Target, a gamma-butyrobetaine hydroxylase-like N-terminal domain-containing protein from Pirellula sp. SH-Sr6A: MMHRPKSLKLSPRRSLEIEWDDGAVLDYPFRHLRDACPCATCKEKKRASDGKPANPLAILAPSETVPLSVAEVRPVGNYAYNIGFSDGHSSGLFTIEYLRQIGKPMPPP

Starting design, a 90-residue minibinder: SLAVLIIKQKMRENIRLFKKLAKDTKKEMAALGNSPKMKQKAKATILEDKEIFLKGFMMDLEEYLPNDPKLRQKFFDKFMKELDKIVARA

Folding the sequences together gives this model.
């Protein structure tokens, strides 16, 4: 059975909170959403880096030095959301099923 | 009817968004490389996005026009034709 969002809200923790129709409330830190973006570019970047160790001297790109935020959330029927980020990336299409899978437990008060 | 107006608005909005996503996908993948493999990956992603949009619109049609399968099919066919035009131009 596919669960559906009841409400979406931004939190003070730089995250999206989704209340689901089964009563679950899941947390989506903006960085987590960005890292989990299912678009072709994100998948290709992950594939390209997969066999190589992290460079400990890597220099951060300018967009990596500012706090990430979610700029827009656009529904696609009752099936998916297009989520745009403050770094200019907006091609991600997150299905409702995928959002349920990647949600994190709410942090303690 | 109100349901028909809502469906027409949703169709217009979804067509606009799909067109933007197809453009962005092509542009972003081209920036990663101008190889036939990257072009193939861009096209595959646009087709996957099309399937998501089709499923979402079918769910909207079932919600707003539950008792008129003939009208649902007419809207769905029109929506698919519009998305296919966008895929062909991408």

The site on the target spans a helix carrying A40, T41, E44, K45 and R47, strands carrying R74, V76, Y79, N82, L93 and T95, and loops that include C39, N78, S90 and S91. The binder meets it with helices 1 and 2. All structures and effects on binding described here are computed, not measured.

Each round mutates the parent, meaning the best design so far. Mutations are always in the binder.

## Round 1: E28L

What does E28L do in helix 1? Predicted affinity is far lower, and the starting design remains the parent. Binder E28 lies against target T41 and hydrogen-bonds to T41 and S91. Leucine's side chain cannot make such bonds, which may be why the mutant has no reliable placement on the target.

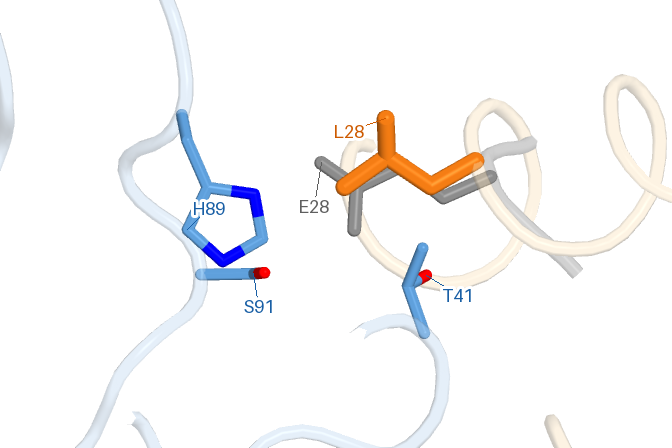
Binder E28L, with the old side chain in gray, the new one in orange, and target T41, H89 and S91 in blue. Only one of the repeated predictions is pictured each time, with dashes for its possible hydrogen bonds; a bond that most other predictions lack is treated as absent in the text.

## Round 2: F53I+D60I

How does F53I+D60I fare in helix 2? It scores below the parent and is dropped. Binder F53 rests on target V76 and L93, which the smaller I53 only grazes. Binder D60 brushes target G77 and N78, while I60 makes no lasting contact. Poorer coverage of a hydrophobic patch is a plausible cause, though the mutations are not tested separately.

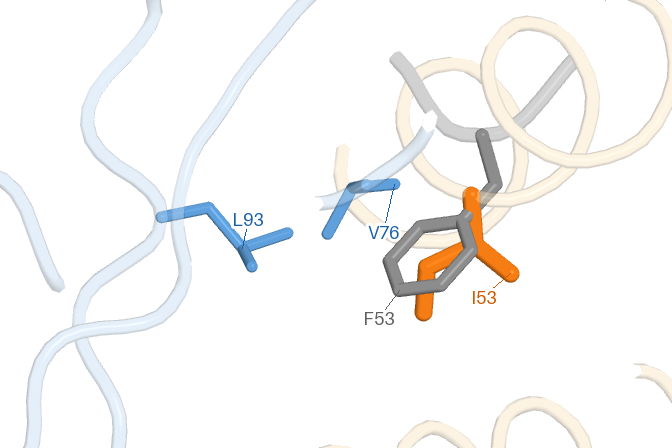
Binder F53I beside target V76 and L93.

## Round 3: K55W

Does an aromatic ring, introduced by K55W, suit helix 2? The mutation is expected to hurt and is not kept. Both lysine and tryptophan lie against target Y79, so the ring finds no new partner. Elsewhere, binder K37 comes near target R47, and repulsion between these positive charges may contribute.

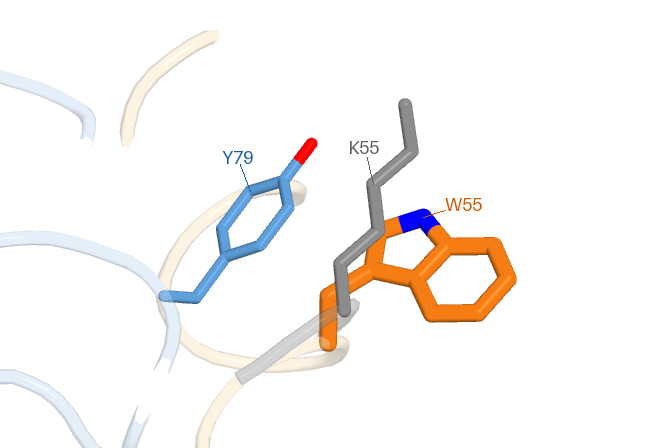
Binder K55W with target Y79.

## Round 4: E28F+I52F

What if E28F+I52F puts a phenylalanine on each contacting helix? The modelled interface deteriorates sharply, so the parent stays. In the parent, E28 hydrogen-bonds to target T41 and S91, and I52 nestles among target Y79, L93 and T95. The mutant cannot be positioned with confidence. Losing the glutamate could be enough, as in round 1, which leaves the effect of I52F unknown.

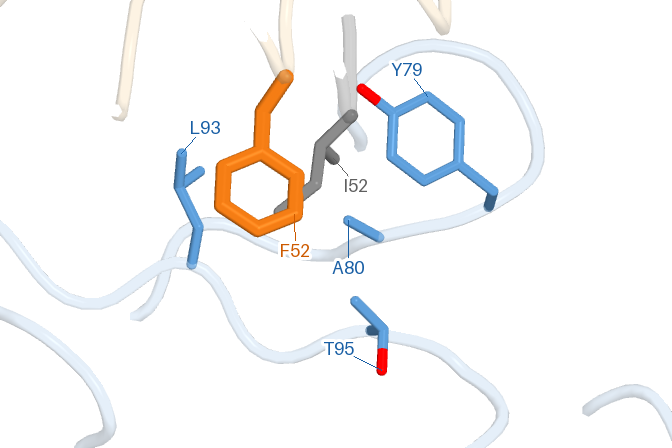
Binder I52F among target Y79, A80, L93 and T95.

## Round 5: D84N

Does removing a charge from helix 3 with D84N matter? Predicted affinity is about the same, and the parent is retained. Neither aspartate nor asparagine keeps up a contact with the target from this position, which fits the neutral result.

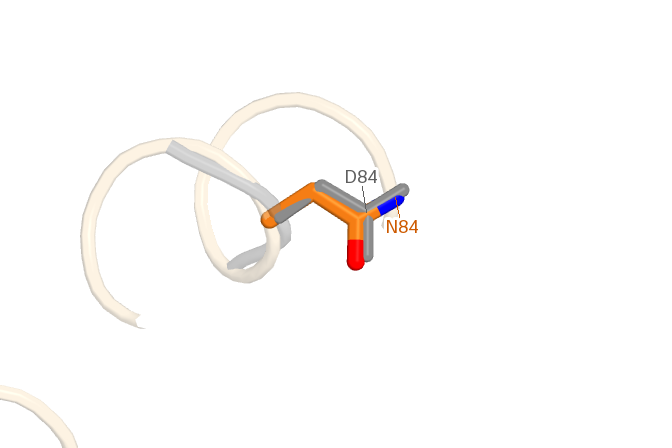
Binder D84N, with no target residue near enough to draw.

## Round 6: M29L

What comes of M29L in helix 1? The modelled interface improves, and this design becomes the parent. Methionine touches target A40 and T41, whereas leucine settles on A40. The shorter, less flexible side chain may fit the target helix at a lower cost in lost motion, but the contacts alone do not explain the gain.

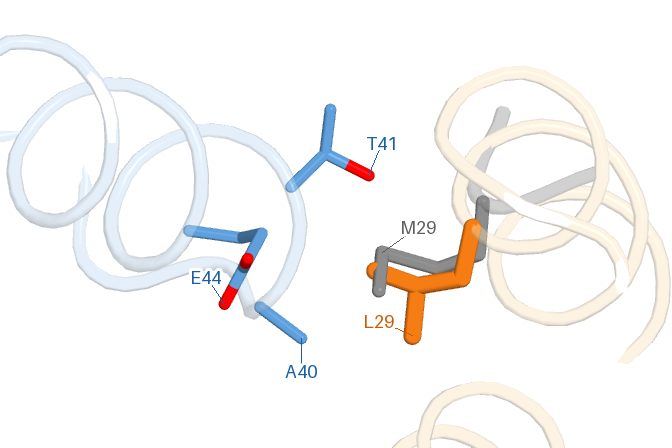
Binder M29L facing target A40, T41 and E44.

## Round 7: L21I+E28I

How does helix 1 respond to L21I+E28I? The pair scores far below the new parent and is discarded. Binder I21 keeps leucine's contacts with target S91 and L93 and adds N82, while binder L29 shifts from target A40 to T41. Binder I28 still touches target T41, but the hydrogen bonds to T41 and S91 are gone. Their loss is the likeliest cause, although L21I may share the blame.

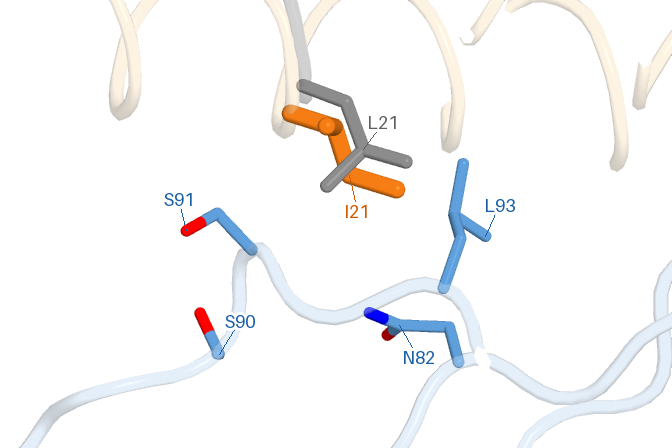
Binder L21I near target N82, S90, S91 and L93.

## Round 8: L21A+E28Y

What about L21A+E28Y, shrinking one of those side chains and enlarging the other? Predicted affinity is much lower, and neither mutation is kept. No dependable bound arrangement emerges. Alanine probably gives up some of leucine's packing on target S91 and L93, and tyrosine, despite its hydroxyl, may be too bulky to reproduce glutamate's bonds to target T41 and S91.

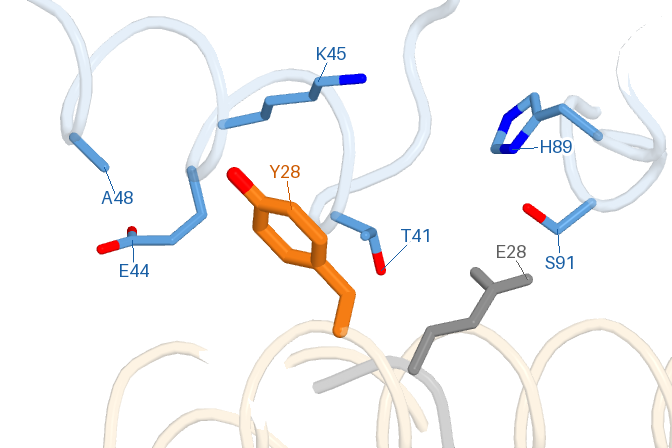
Binder E28Y with target T41, E44, K45, A48, H89 and S91.

## Round 9: D49V

What happens when D49V makes a helix 2 position hydrophobic? It is expected to hurt badly, so the parent stands. Binder D49 lies against target L93, which valine hardly reaches. Binder I52 also loses target T95. New contacts, a hydrogen bond from binder D24 to target S90 and packing of binder L29 on target T41, apparently do not compensate.

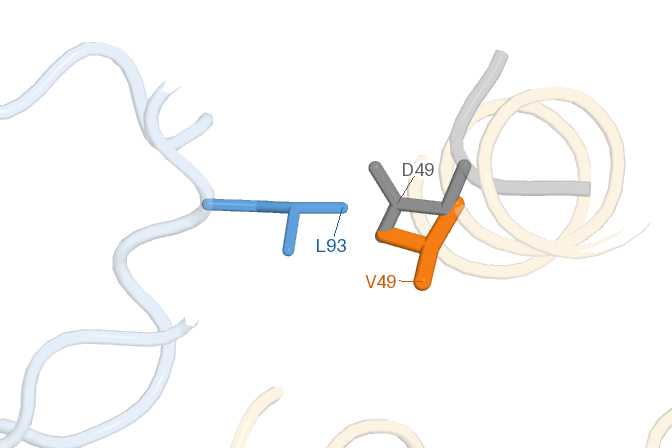
Binder D49V beside target L93.

## Round 10: L21R+K55R

How do the arginines of L21R+K55R perform? The modelled interface deteriorates greatly, and the pair is set aside. In helix 1, R21 keeps target L93 and hydrogen-bonds to N82 but gives up leucine's contact with S91. In helix 2, R55 stays on target Y79, adding a hydrogen bond to it and a salt bridge to target E97.

Meanwhile, binder L17 loses target N82, binder K20 loses its bond to target S90, and binder E28 no longer packs against target T41. These losses all lie along helix 1, suggesting that a long, charged residue at 21 unsettles its neighbours.

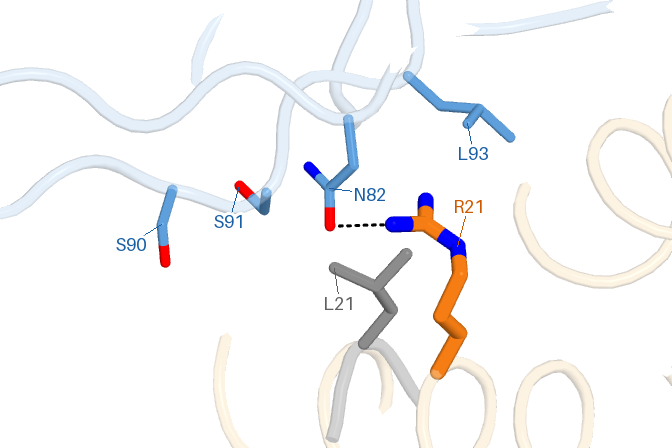
Binder L21R amid target N82, S90, S91 and L93.

## Round 11: D49F

What does a larger hydrophobic residue do at 49, with D49F? It scores far below the parent, and aspartate stays. Phenylalanine preserves the contact with target L93, and binder K41 gains packing on target E44, but binder K20 now sits near the like-charged target R74. Since valine and phenylalanine both fare poorly, aspartate's charge or polarity may matter in a way the contacts do not reveal.

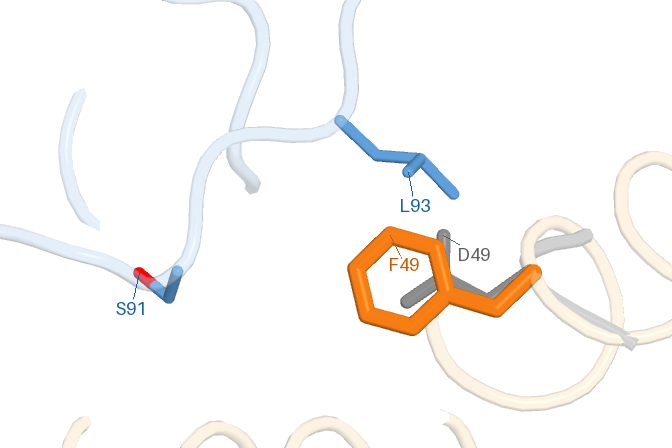
Binder D49F with target S91 and L93.

## Round 12: K41L

What follows when K41L removes a positive charge from helix 2? Predicted affinity is lower, and the mutation is dropped. Binder K41 forms a salt bridge with target E44 while lying near the positive R47. Leucine avoids that repulsion and rests against E44, and binder L21 picks up target N82. The lost salt bridge seems to be worth more than these gains.

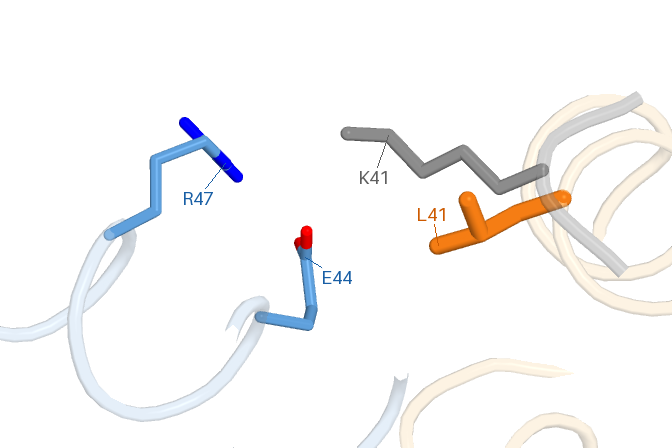
Binder K41L near target E44 and R47.

## Round 13: L29F

How does helix 1 take to a ring at 29, through L29F? The modelled interface deteriorates severely, so leucine remains. Phenylalanine reaches beyond target A40 to T41 and E44. Binder L21, D24 and K41 gain contacts too, but binder K20 loses its bond to target S90 and binder I52 leaves target T95. The ring may push the binder out of its preferred seating, so that broader contact brings a poorer fit.

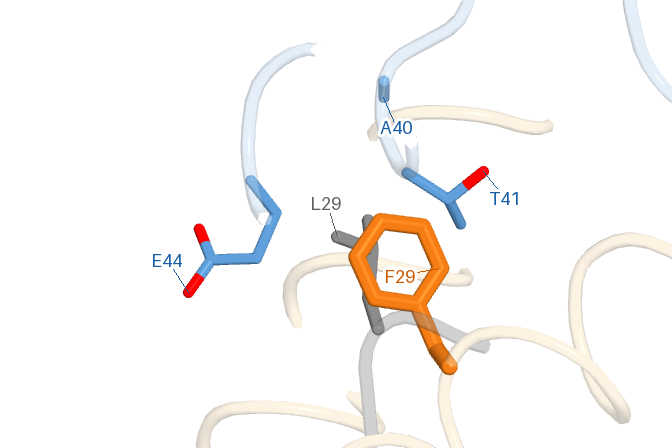
Binder L29F facing target A40, T41 and E44.

## Round 14: L5R+M59I

What is the effect of L5R+M59I? Predicted affinity is higher, and both mutations join M29L in the parent. Position 5, in helix 1, has no persistent target contact as either residue. In helix 2, M59 lies against target N78 and Y79, while I59 keeps Y79. A compact, branched side chain may suit that ring, but the contacts do not settle which mutation is responsible.

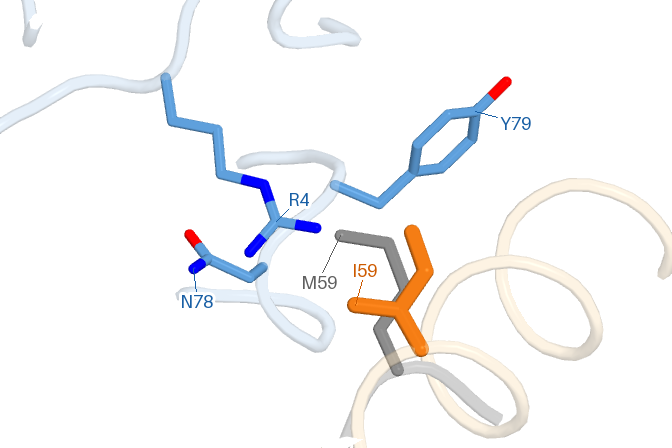
Binder M59I with target R4, N78 and Y79.

## Round 15: T45Q

Does lengthening a polar side chain in helix 2 with T45Q make a difference? It is expected to help and is carried forward. Threonine touches target A40, whereas glutamine also reaches C39 and hydrogen-bonds to the backbone of A40. Nearby, binder L29 takes over from binder L32 against target T41. Glutamine's extra reach probably lets its amide meet a backbone group that threonine cannot.

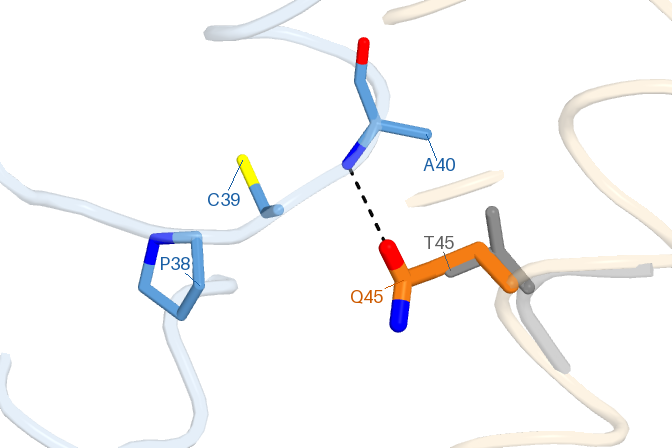
Binder T45Q beside target P38, C39 and A40.

## Round 16: K55R

What does K55R do on its own? It scores about level with the parent, which keeps its lysine. Either side chain lies against target Y79, and the extra polar contacts of round 10 do not appear. This points to L21R as the main problem in that round, although the parent has since changed.

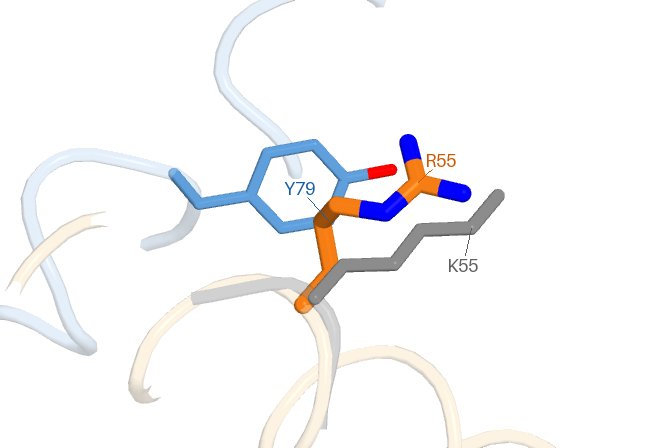
Binder K55R next to target Y79.

## Round 17: N14E+K55A

Where does N14E+K55A leave the design? Predicted affinity is far lower, and the parent is unchanged. In helix 1, N14 only skims target P75, while E14 hydrogen-bonds to the backbone of target G77. Binder A55 still touches target Y79, and binder D24 and E28 gain hydrogen bonds to target S90 and H89, respectively. These contacts do not account for the drop. Burying a new charge or covering less of Y79 could each be costly, but neither is isolated.

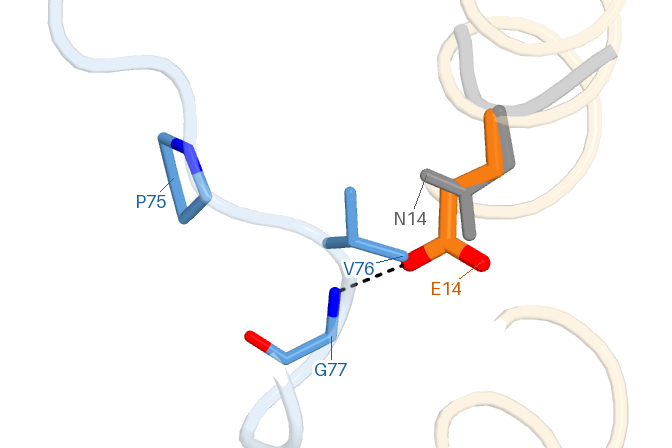
Binder N14E near target P75, V76 and G77.

## Round 18: Q45S+I52K

How does Q45S+I52K affect helix 2? The pair is expected to hurt and is not adopted. Serine only brushes target A40, giving up glutamine's backbone hydrogen bond and its contact with target C39. Binder K52 meets target Y79, L93 and T95 just as isoleucine does, but brings a charge to a largely nonpolar patch. Either change could explain the decline.

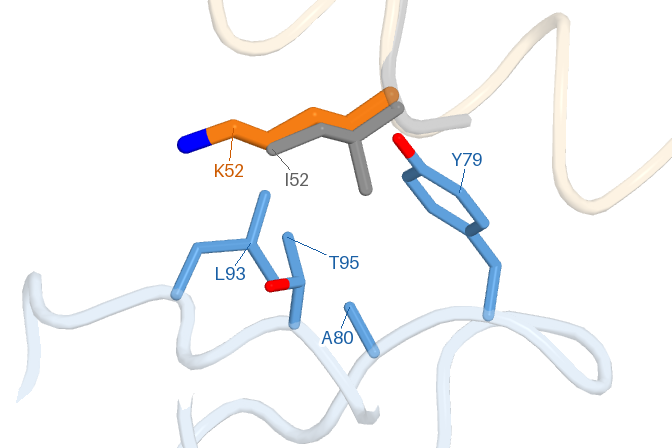
Binder I52K among target Y79, A80, L93 and T95.

## The resulting design

The best design overall is the parent established in round 15. It carries L5R+M29L+T45Q+M59I, and its predicted affinity is far higher than that of the starting design.

Its sequence: SLAVRIIKQKMRENIRLFKKLAKDTKKELAALGNSPKMKQKAKAQILEDKEIFLKGFMIDLEEYLPNDPKLRQKFFDKFMKELDKIVARA

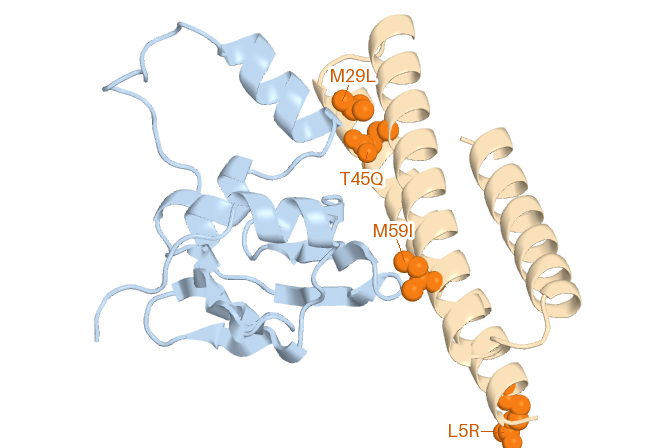
The whole final complex, with the target in pale blue, the binder in pale orange, and side chains that differ from the start as orange spheres.

## What this target wants from a binder

Along binder helix 1, the predictions favor glutamate at 28, hydrogen-bonded to target T41 and S91. Every design that replaces it scores far below its parent, although only E28L tests the position alone. At 29 they favor leucine over methionine, and strongly over phenylalanine, against target A40 and T41. Binder L17, K20 and L21 extend the interface across target R74, N82, S90 and S91. Leucine is the safest choice at 21, where alternatives appear only in paired mutations.

Along binder helix 2, the predictions favor lysine at 41 for its salt bridge to target E44, glutamine at 45 to reach the backbone of target A40, and aspartate at 49 beside target L93. Hydrophobic I52, F53 and I59 cover the target's V76, Y79, L93 and T95, though the evidence for each comes from pairs. Lysine and arginine serve about equally at 55, against target Y79.

The predictions argue against hydrophobic replacements for the binder's charged residues at 28, 41 and 49, against bulky rings at 29 and 55, and probably against arginine at 21. They favor side chains that fit while preserving the existing polar interactions, since several designs that gain new contacts still have much lower predicted affinity.